The target is a translation elongation factor-like protein from unclassified Candidatus Altiarchaeales.

Target sequence (residues cited without a prefix): MVEKQKVGEVFTYFAKPCVAGIKVTDGFLEIGDKILIRGHTTNFEQFIESMQIEHKPIQRAEAGQSIGVKVRERVRPHDVVYKIQANG

Starting antibody Fv (heavy chain H: and light chain L:, each numbered sequentially): VH: EVQLVQSGAEVKKPGASVKVSCKASGYTFTDGFMHWVRQAPGQGLEWIGGIQPKRGLAYYRRKFQGRVTMTADTSTSTVYMELSSLRSEDTAVYYCARYVYILSSMTWVADYWGQGTLVTVSS VL: DVQVTQSPSSLSASVGDRVTITCRSSQSLLLSNGNTYLSWYLHKPGKAPQLLIYDVSNRASGVPDRFSGSGSGTDFTLTISSLQPEDFATYYCLQGSISNWTFGQGTKVEIK

Predicted complex (target, then binder):
């Protein structure tokens, strides 16, 4: 059974570099996590291959932080970000 | 010293399954990913898929979807790849490789590989 | 899907020669962070593939300085400045991400 945990919300999208601005609201995100981004026009999964704060690379983001994440599809403000866990 | 040690050679008949193991040591097994690659006789390297041991999440090249299953056992630091419904074109050397992120260079790299496992499929 | 074409498919050269192998992708591999996830591997029969170059131009630990990588965008080059007898092998470029890897077709380097 695959479970998901809400971890954040998209606040902006930078189209040229294809980067989502995500505010982490619960728990944490780290490099290699699998996420689902979902909203009215958005529904896709991907691994986090890189994360940055103000263009500097980081490995882990805690609740309260706002981060940039390269995304494979366009996202929109208020899209919800979930962390996916295969075993619960 | 990072090492990836694979299980021994296998001989199988068409229609059977094979399960190849890859035991990791010398690093934190739950860091990064483990990928599988094969090389058939006279062919180049072909990616099969990979697994994230930390979460048990596997992903496969579309060509292999439905025939391959990858699992990880964190208690033994071992990844398994099982390929079912074997055909003669599945005869190959199968390799595992770890895939890790290097923060200082902001890049992913496959730096250590297993020694390879020959799987021969013949009638 | 990114396609990666490697050339030549094979070559013969003498010890001491400069050897150049190219890898071309169907679309740019340059990422927004300035990095390009393109690697080069050496593969000999009966042995595991060995990482030579990662992120286009970074030499892996223990790799002799006669190996170098260059390129950007869609065109990438592995150069062996002075070929040695132990460099007989097949060379592969790899474009990859966590969930999708694409190898070039390989270049077999034979020593005359």
């Amino acid at each position: 059974m695959v479970e998901k945990q809400k971890v954040g919300e998209v606040f902006t999208y930078f189209a040229k570099p294809c980067v989502a601005g995500i505010k982490v609201t619960d728990g944490f995100l780290e490099i290699g996590d699998k996420i689902l981004i979902r909203g009215h026009t958005t529904n896709f999964e991907q691994f986090i291959e890189s994360m940055q704060i103000e263009h500097k690379p980081i490995q882990r983001a805690e609740a309260g932080q706002s981060i940039g994440v390269k995304v494979r599809e366009r996202v929109r403000p208020h899209d919800v970000v979930y962390k996916i866990q295969a075993n619960g | 010293e990072v090492q990836l040690v694979q299980s021994g050679a296998e001989v199988k008949k068409p229609g059977a399954s094979v399960k190849v193991s890859c035991k990791a040591s010398g690093y934190t097994f739950t860091d990064g990913f483990m990928h599988w690659v094969r090389q058939a006789p006279g062919q180049g390297l072909e990616w099969i898929g990979g697994i994230q041991p930390k979460r048990g999440l596997a992903y496969y090249r579309r060509k292999f979807q439905g025939r391959v299953t990858m699992t990880a056992d964190t208690s033994t630091s071992t990844v398994y790849m099982e390929l079912s419904s074997l055909r003669s074109e599945d005869t190959a050397v199968y390799y595992c490789a770890r895939y890790v992120y290097i923060l200082s260079s902001m890049t992913w790299v496959a730096d250590y590989w297993g020694q390879g496992t020959l799987v021969t499929v013949s009638s | 899907d990114v396609q990666v074409t490697q050339s030549p498919s094979s070559l013969s050269a003498s010890v001491g020669d400069r050897v150049t192998i190219t890898c071309r992708s169907s679309q740019s591999l340059l990422l927004s962070n300035g990095n390009t996830y393109l690697s080069w591997y050496l593969h000999k029969p009966g042995k595991a593939p060995q990482l030579l170059i990662y992120d286009v131009s970074n030499r892996a630990s223990g790799v002799p300085d006669r190996f170098s990588g260059s390129g950007s965008g869609t065109d990438f080059t592995l150069t062996i400045s002075s070929l040695q007898p132990e460099d007989f092998a097949t060379y592969y470029c790899l474009q990859g991400s966590i969930s999708n890897w694409t190898f070039g077709q390989g270049t077999k380097v034979e020593i005359k």

All structures and outcomes here come from computation, and none has been measured experimentally.

## Design 1

Would H:Y101K, in CDR-H3, be a gain or a loss for binding to the target?

Result: A large predicted loss. The tyrosine rests against I31, whereas the lysine variant cannot be placed reliably on the target. A flexible, charged side chain is probably a poor replacement for a ring beside this nonpolar residue. The starting design remains the incumbent.

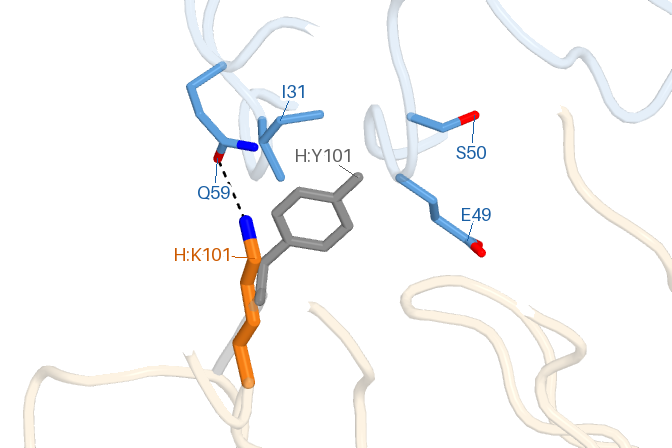
H:Y101K is shown with the old side chain in gray, the new one in orange, and target I31, E49, S50 and Q59 in blue. Only one of the repeated predictions is pictured each time, with dashes for its possible hydrogen bonds; the text counts only contacts that most of the models share.

## Design 2

Is L:I98M, in CDR-L3, expected to increase affinity for the target?

Result: No; essentially no change is expected, and the incumbent stays. Methionine keeps isoleucine's contacts with F47 and E49 but lacks its backbone hydrogen bond to E49. Nearby, contact with G32 passes from H:F33 to H:W108. Either hydrophobic side chain seems able to cover this patch.

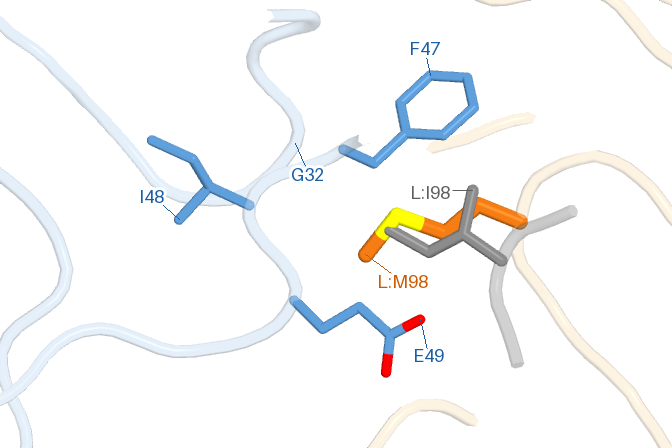
L:I98M is shown with target G32, F47, I48 and E49.

## Design 3

How does H:R55Q, in CDR-H2, alter recognition of the target?

Result: Predicted recognition improves. Arginine forms a salt bridge with D33 but also lies near the positive K83. Neutral glutamine leans on Q85 instead, and H:K54 takes over the pairing with D33, although L:S99 loses touch with F47. The likely benefit is relief from repulsion while D33 keeps a partner. H:R55Q is carried forward.

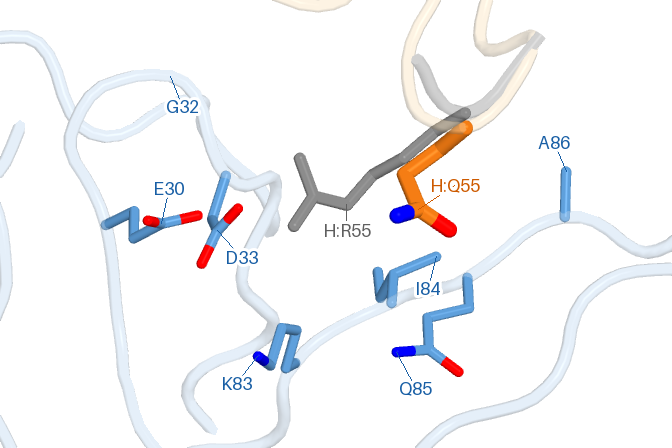
H:R55Q is shown with target residues including D33, K83 and Q85.

## Design 4

Does combining H:Q52N and H:Y59R, both in CDR-H2, improve binding?

Result: No, a large regression is predicted. Asparagine preserves the hydrogen bond to the G32 backbone, but arginine only grazes F47, against which the tyrosine sat closely. H:Q55 also shifts from Q85 to D33 and K34. Losing the aromatic contact is a plausible cause, though neither substitution is tested alone.

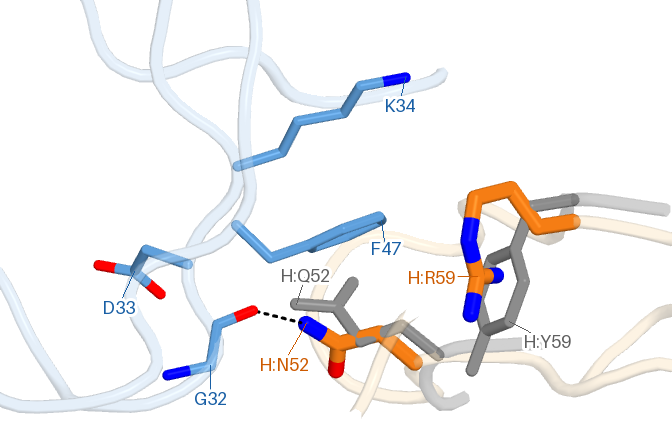
H:Q52N and H:Y59R are shown with target G32, D33, K34 and F47.

## Design 5

Would L:I98V, in CDR-L3, be a gain or a loss for binding?

Result: A large loss is predicted. The incumbent's isoleucine lies against F47 and E49, and with valine the model finds no dependable binding arrangement. Valine is only one carbon smaller, and there are no reliable new contacts to explain so large an effect.

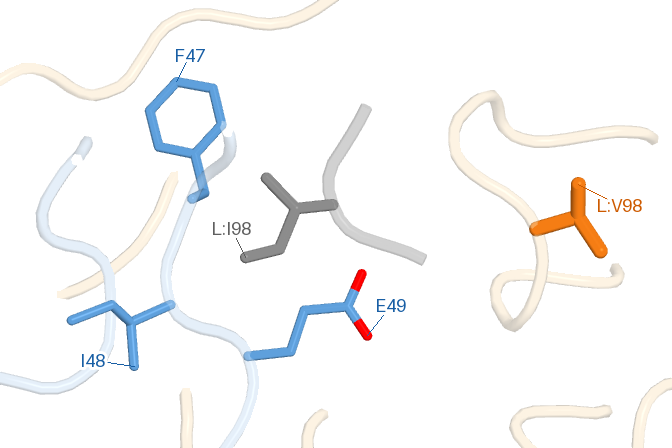
L:I98V is laid onto the earlier design's pose beside target F47, I48 and E49.

## Design 6

Is L:S97R, in CDR-L3, expected to increase affinity?

Result: No; a decrease is expected. Serine hydrogen-bonds to E49, while arginine lies against that residue and forms a salt bridge with it. The exchange looks favorable, so the contacts do not explain the outcome. Confining a long, flexible side chain may cost more than the charge pair returns.

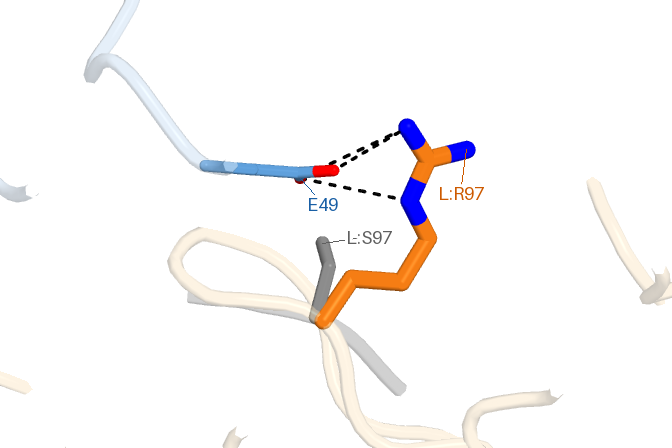
L:S97R is shown with target E49.

## Design 7

How do H:Q52H in CDR-H2 and H:L103Y in CDR-H3 together alter recognition?

Result: Modelled recognition worsens sharply. Histidine keeps the hydrogen bond to the G32 backbone and presses against that residue. Tyrosine contacts I58 and Q59 where leucine covered P57 and I58, and the H:K54 salt bridge to D33 disappears. The rings may fit less well, but their separate effects are unknown.

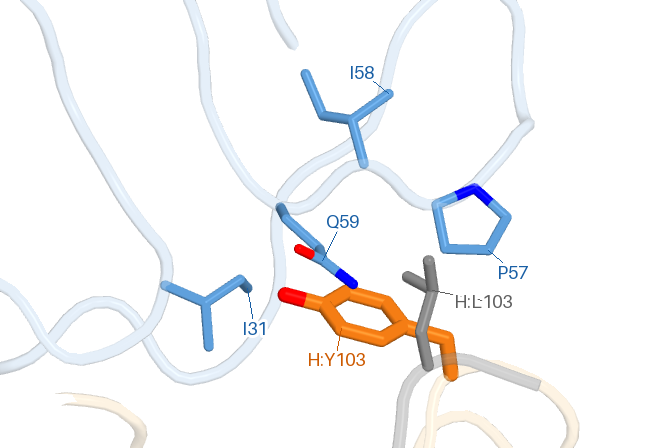
H:L103Y is shown with target I31, P57, I58 and Q59.

## Design 8

Does the H:L103N variant represent an improvement in binding?

Result: No, a predicted regression. Asparagine gives up leucine's contacts with P57 and I58 and hydrogen-bonds to Q59. H:K54 loses its salt bridges to E30 and D33, and H:L57 leaves A86, while L:S32 gains a hydrogen bond to target Q52. The new polar contacts apparently fail to repay the lost packing and charge pairing.

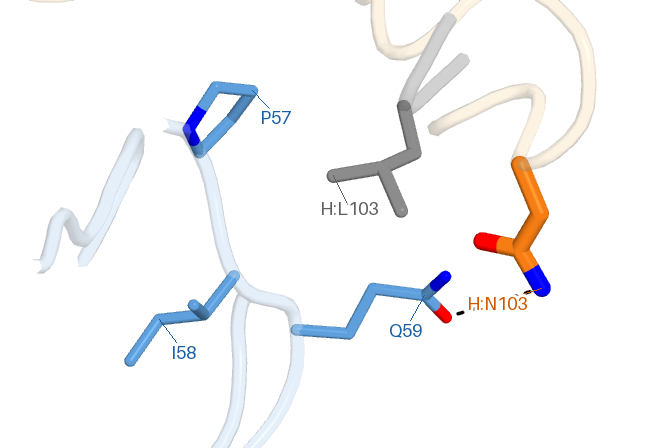
H:L103N is shown with target P57, I58 and Q59.

## Design 9

Would H:F33Q in CDR-H1, together with H:W108T in CDR-H3, be a gain or a loss?

Result: A large computed loss. In the incumbent, phenylalanine covers G32 and F47, while tryptophan spans I31 and E49 and hydrogen-bonds to the E49 backbone. The variant has no trustworthy bound structure. Smaller polar side chains probably cannot replace these broad surfaces, though the loss cannot be assigned to either one.

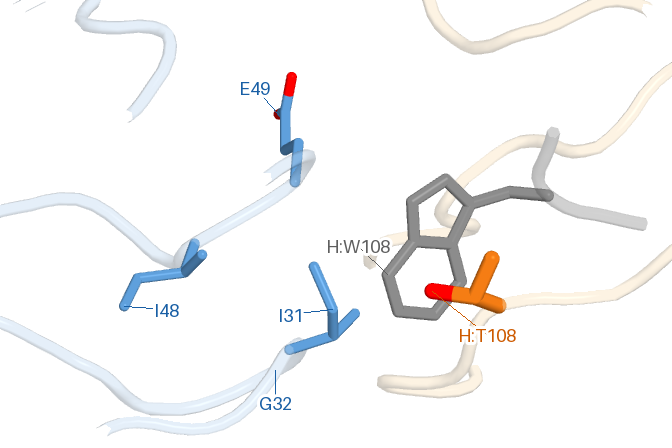
H:W108T is shown with target I31, G32, I48 and E49.

## Design 10

Is H:Y101F, in CDR-H3, expected to increase affinity?

Result: No; a decrease is expected. The ring still meets I31, but H:K54 loses its salt bridges and H:L103 leaves P57. Meanwhile H:M106 reaches I58, and L:S32 hydrogen-bonds to target Q52 and H55. The tyrosine hydroxyl may help position the binder, although it shows no direct bond to the target.

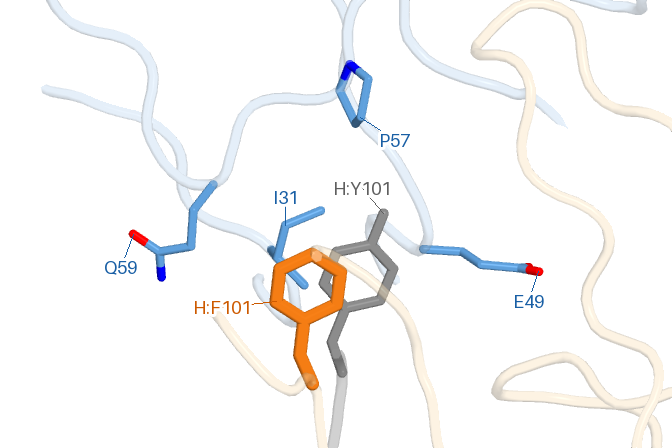
H:Y101F is shown with target I31, E49, P57 and Q59.

## Design 11

How do H:Q52F in CDR-H2 and L:L31Q in CDR-L1 alter recognition?

Result: Predicted recognition becomes much worse. Phenylalanine sits against G32, but its side chain cannot reproduce glutamine's hydrogen bond to the backbone there. L:Q31 gains a hydrogen bond to K70, which leucine only brushed. Covering a backbone polar group without a partner may be costly, though the pairing leaves the cause uncertain.

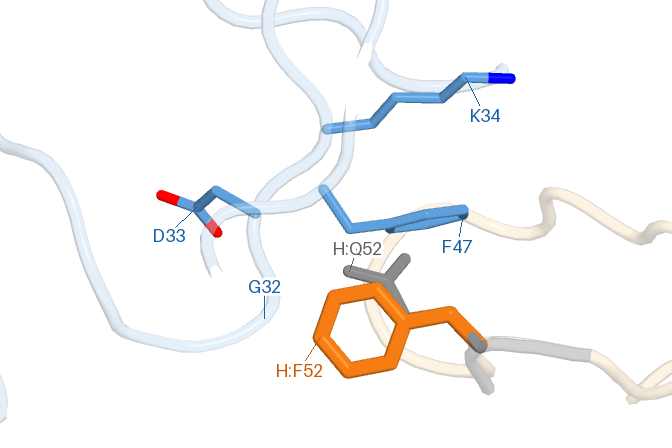
H:Q52F is shown with target G32, D33, K34 and F47.

## Design 12

Does H:Y101R, in CDR-H3, represent an improvement in binding?

Result: No, a large regression is predicted. With the tyrosine that covered I31 replaced, no convincing complex emerges. Arginine thus behaves like lysine, supporting the inference that a positive side chain is ill suited to this spot.

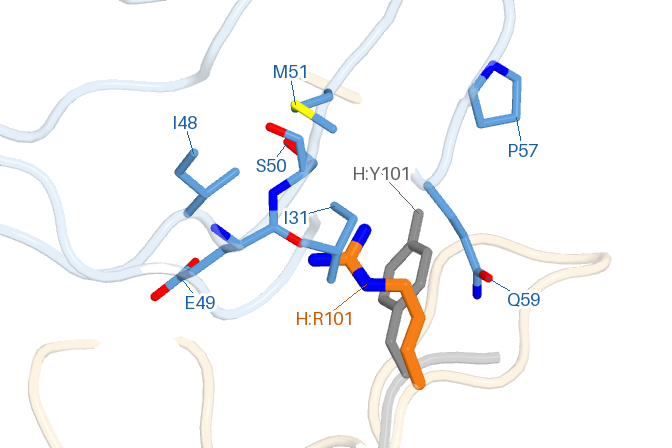
H:Y101R is laid onto the earlier design's pose near target I31, E49, P57 and Q59.

## Design 13

Would H:F33S in CDR-H1, with H:L103F in CDR-H3, be a gain or a loss?

Result: A predicted loss. Serine makes no lasting contact where phenylalanine met G32 and F47, while H:F103 retains P57 and I58 and adds Q59. H:Q55 trades Q85 for hydrogen bonds to D33 and A86, and H:K54 loses D33. Removing the ring beside F47 is a reasonable suspect, but that substitution is not isolated.

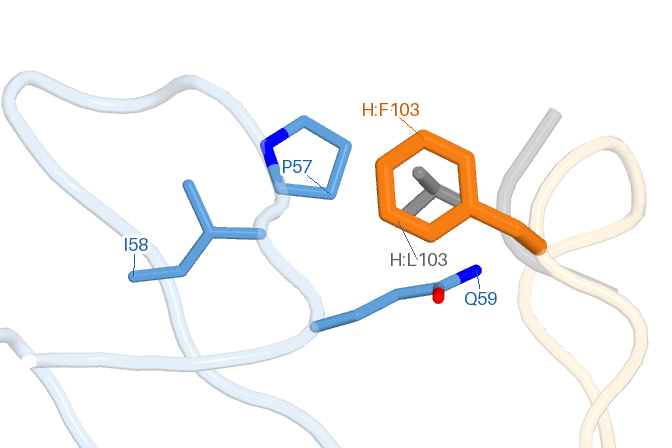
H:L103F is shown with target P57, I58 and Q59.

## Design 14

Are H:Q52E in CDR-H2 and L:L31Y in CDR-L1 together expected to increase affinity?

Result: No; a large decrease is expected. In the incumbent, H:Q52 hydrogen-bonds to the G32 backbone and L:L31 skims K70, but the variant's placement is too uncertain to read. Charged glutamate cannot donate a side-chain hydrogen bond and might repel nearby D33, although this pair alone cannot establish the cause.

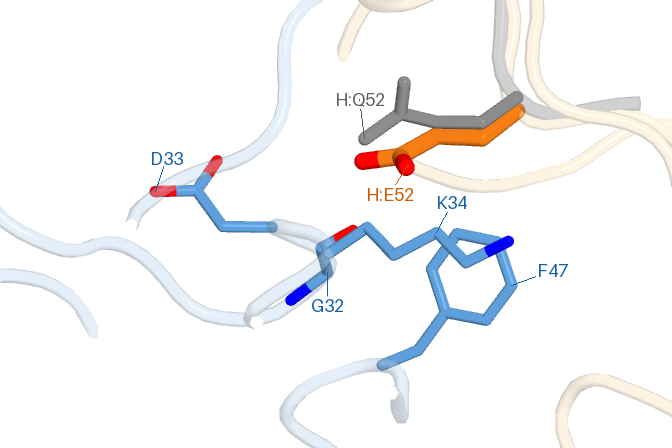
H:Q52E is laid onto the earlier design's pose beside target G32, D33, K34 and F47.

## Design 15

How do L:L31Y and L:Y37R, both in CDR-L1, alter recognition?

Result: Predicted recognition improves, and both substitutions join the incumbent. L:Y31 lightly touches K16 and C18, where leucine skimmed K70. L:R37 has no steady contact in place of tyrosine's faint one with E49, and L:S32 leaves P17.

These contacts do not explain the gain. Attraction between arginine and the acidic E49 is possible, but neither substitution can take sole credit. Since L:Y31 is acceptable here, H:Q52E becomes the likelier problem in design 14.

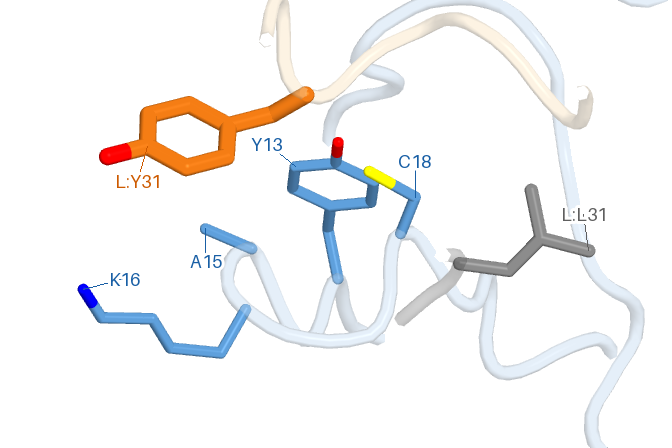
L:L31Y is shown with target Y13, A15, K16 and C18, with the old binder laid onto the new pose.

## Design 16

Does L:I98V, in CDR-L3, improve binding when made on this incumbent?

Result: Yes, an improvement is predicted, and the valine is carried forward. Like isoleucine, it contacts F47 and E49 and hydrogen-bonds to E49 through its backbone. H:Q52 now also meets F47, while H:L57 leaves A86.

The same substitution brings a large predicted loss in design 5. The backgrounds differ only by L:L31Y and L:Y37R, which may seat the light chain in a way that suits the smaller residue.

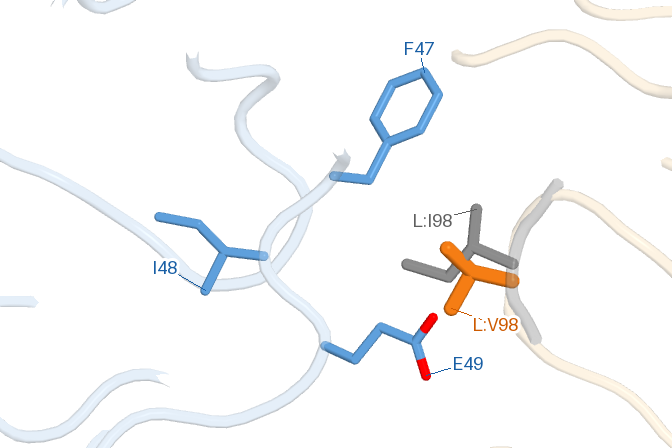
L:I98V is shown with target F47, I48 and E49.

## Design 17

Would H:Y101R, in CDR-H3, be a gain or a loss alongside the altered light chain?

Result: A large predicted loss. Arginine keeps contact with I31, but H:L103 comes away from P57 and I58, and H:K54 loses its salt bridge to D33. Touching I31 is apparently not enough; tyrosine may also support the surrounding loop.

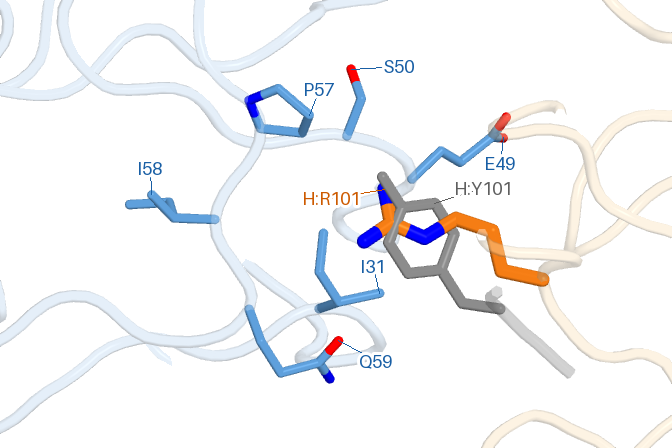
H:Y101R is shown with target residues including I31, E49, P57 and I58.

## Design 18

Are H:L103G and H:W108Y, both in CDR-H3, expected to increase affinity?

Result: No; a large decrease is expected, and no reliable binding mode is found. Glycine removes the side chain that covered P57 and I58 and may loosen the loop. Tyrosine may not match tryptophan's reach across I31 and E49 or its bond to the E49 backbone. Either or both could be responsible.

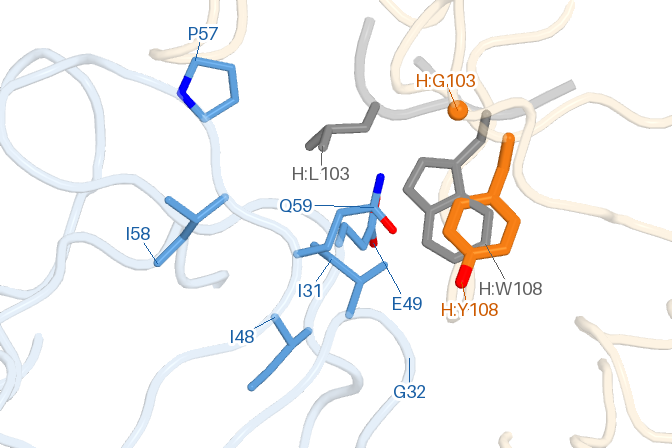
H:W108Y and H:L103G are shown with target residues including I31, E49, P57 and I58.

## The final design

The best overall is design 16, which carries H:R55Q, L:L31Y, L:Y37R and L:I98V. It is predicted to bind far better than the starting design, and its interface is modelled with confidence.

Final sequence: VH: EVQLVQSGAEVKKPGASVKVSCKASGYTFTDGFMHWVRQAPGQGLEWIGGIQPKQGLAYYRRKFQGRVTMTADTSTSTVYMELSSLRSEDTAVYYCARYVYILSSMTWVADYWGQGTLVTVSS VL: DVQVTQSPSSLSASVGDRVTITCRSSQSLLYSNGNTRLSWYLHKPGKAPQLLIYDVSNRASGVPDRFSGSGSGTDFTLTISSLQPEDFATYYCLQGSVSNWTFGQGTKVEIK

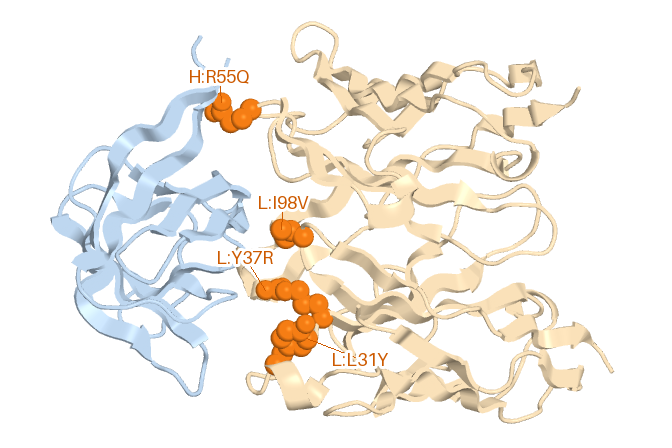
The whole final complex is shown with the target in pale blue, the binder in pale orange, and side chains that differ from the start as orange spheres.

## What the predictions favor

The predictions favor aromatic and aliphatic cover over the target's nonpolar patches. F47 is surrounded by H:F33, H:L57, H:Y59 and L:V98, with help from H:Q52 and L:S99. I31 meets H:Y101 and H:W108, while H:L103 covers P57 and I58 and H:M106 adds to the P57 contact. Single substitutions support H:Y101 over phenylalanine, lysine or arginine, and H:L103 over asparagine. L:V98 is favored only with the altered CDR-L1.

Hydrogen bonds appear to hold this cover in place: H:Q52 to the G32 backbone, H:W108 to the E49 backbone, and the L:V98 backbone to E49. Positive charge fits at H:K54, which pairs with E30 and D33, and at L:R37, which forms a salt bridge with E49 in the final model despite lacking one when introduced. Near K83, neutral H:Q55 is preferred to arginine.

The predictions argue against positive side chains in place of H:Y101, and against arginine in place of L:S97 despite the salt bridge it offers. They also discourage replacing H:F33, H:Q52, H:Y59 or H:W108, although that evidence comes entirely from paired substitutions.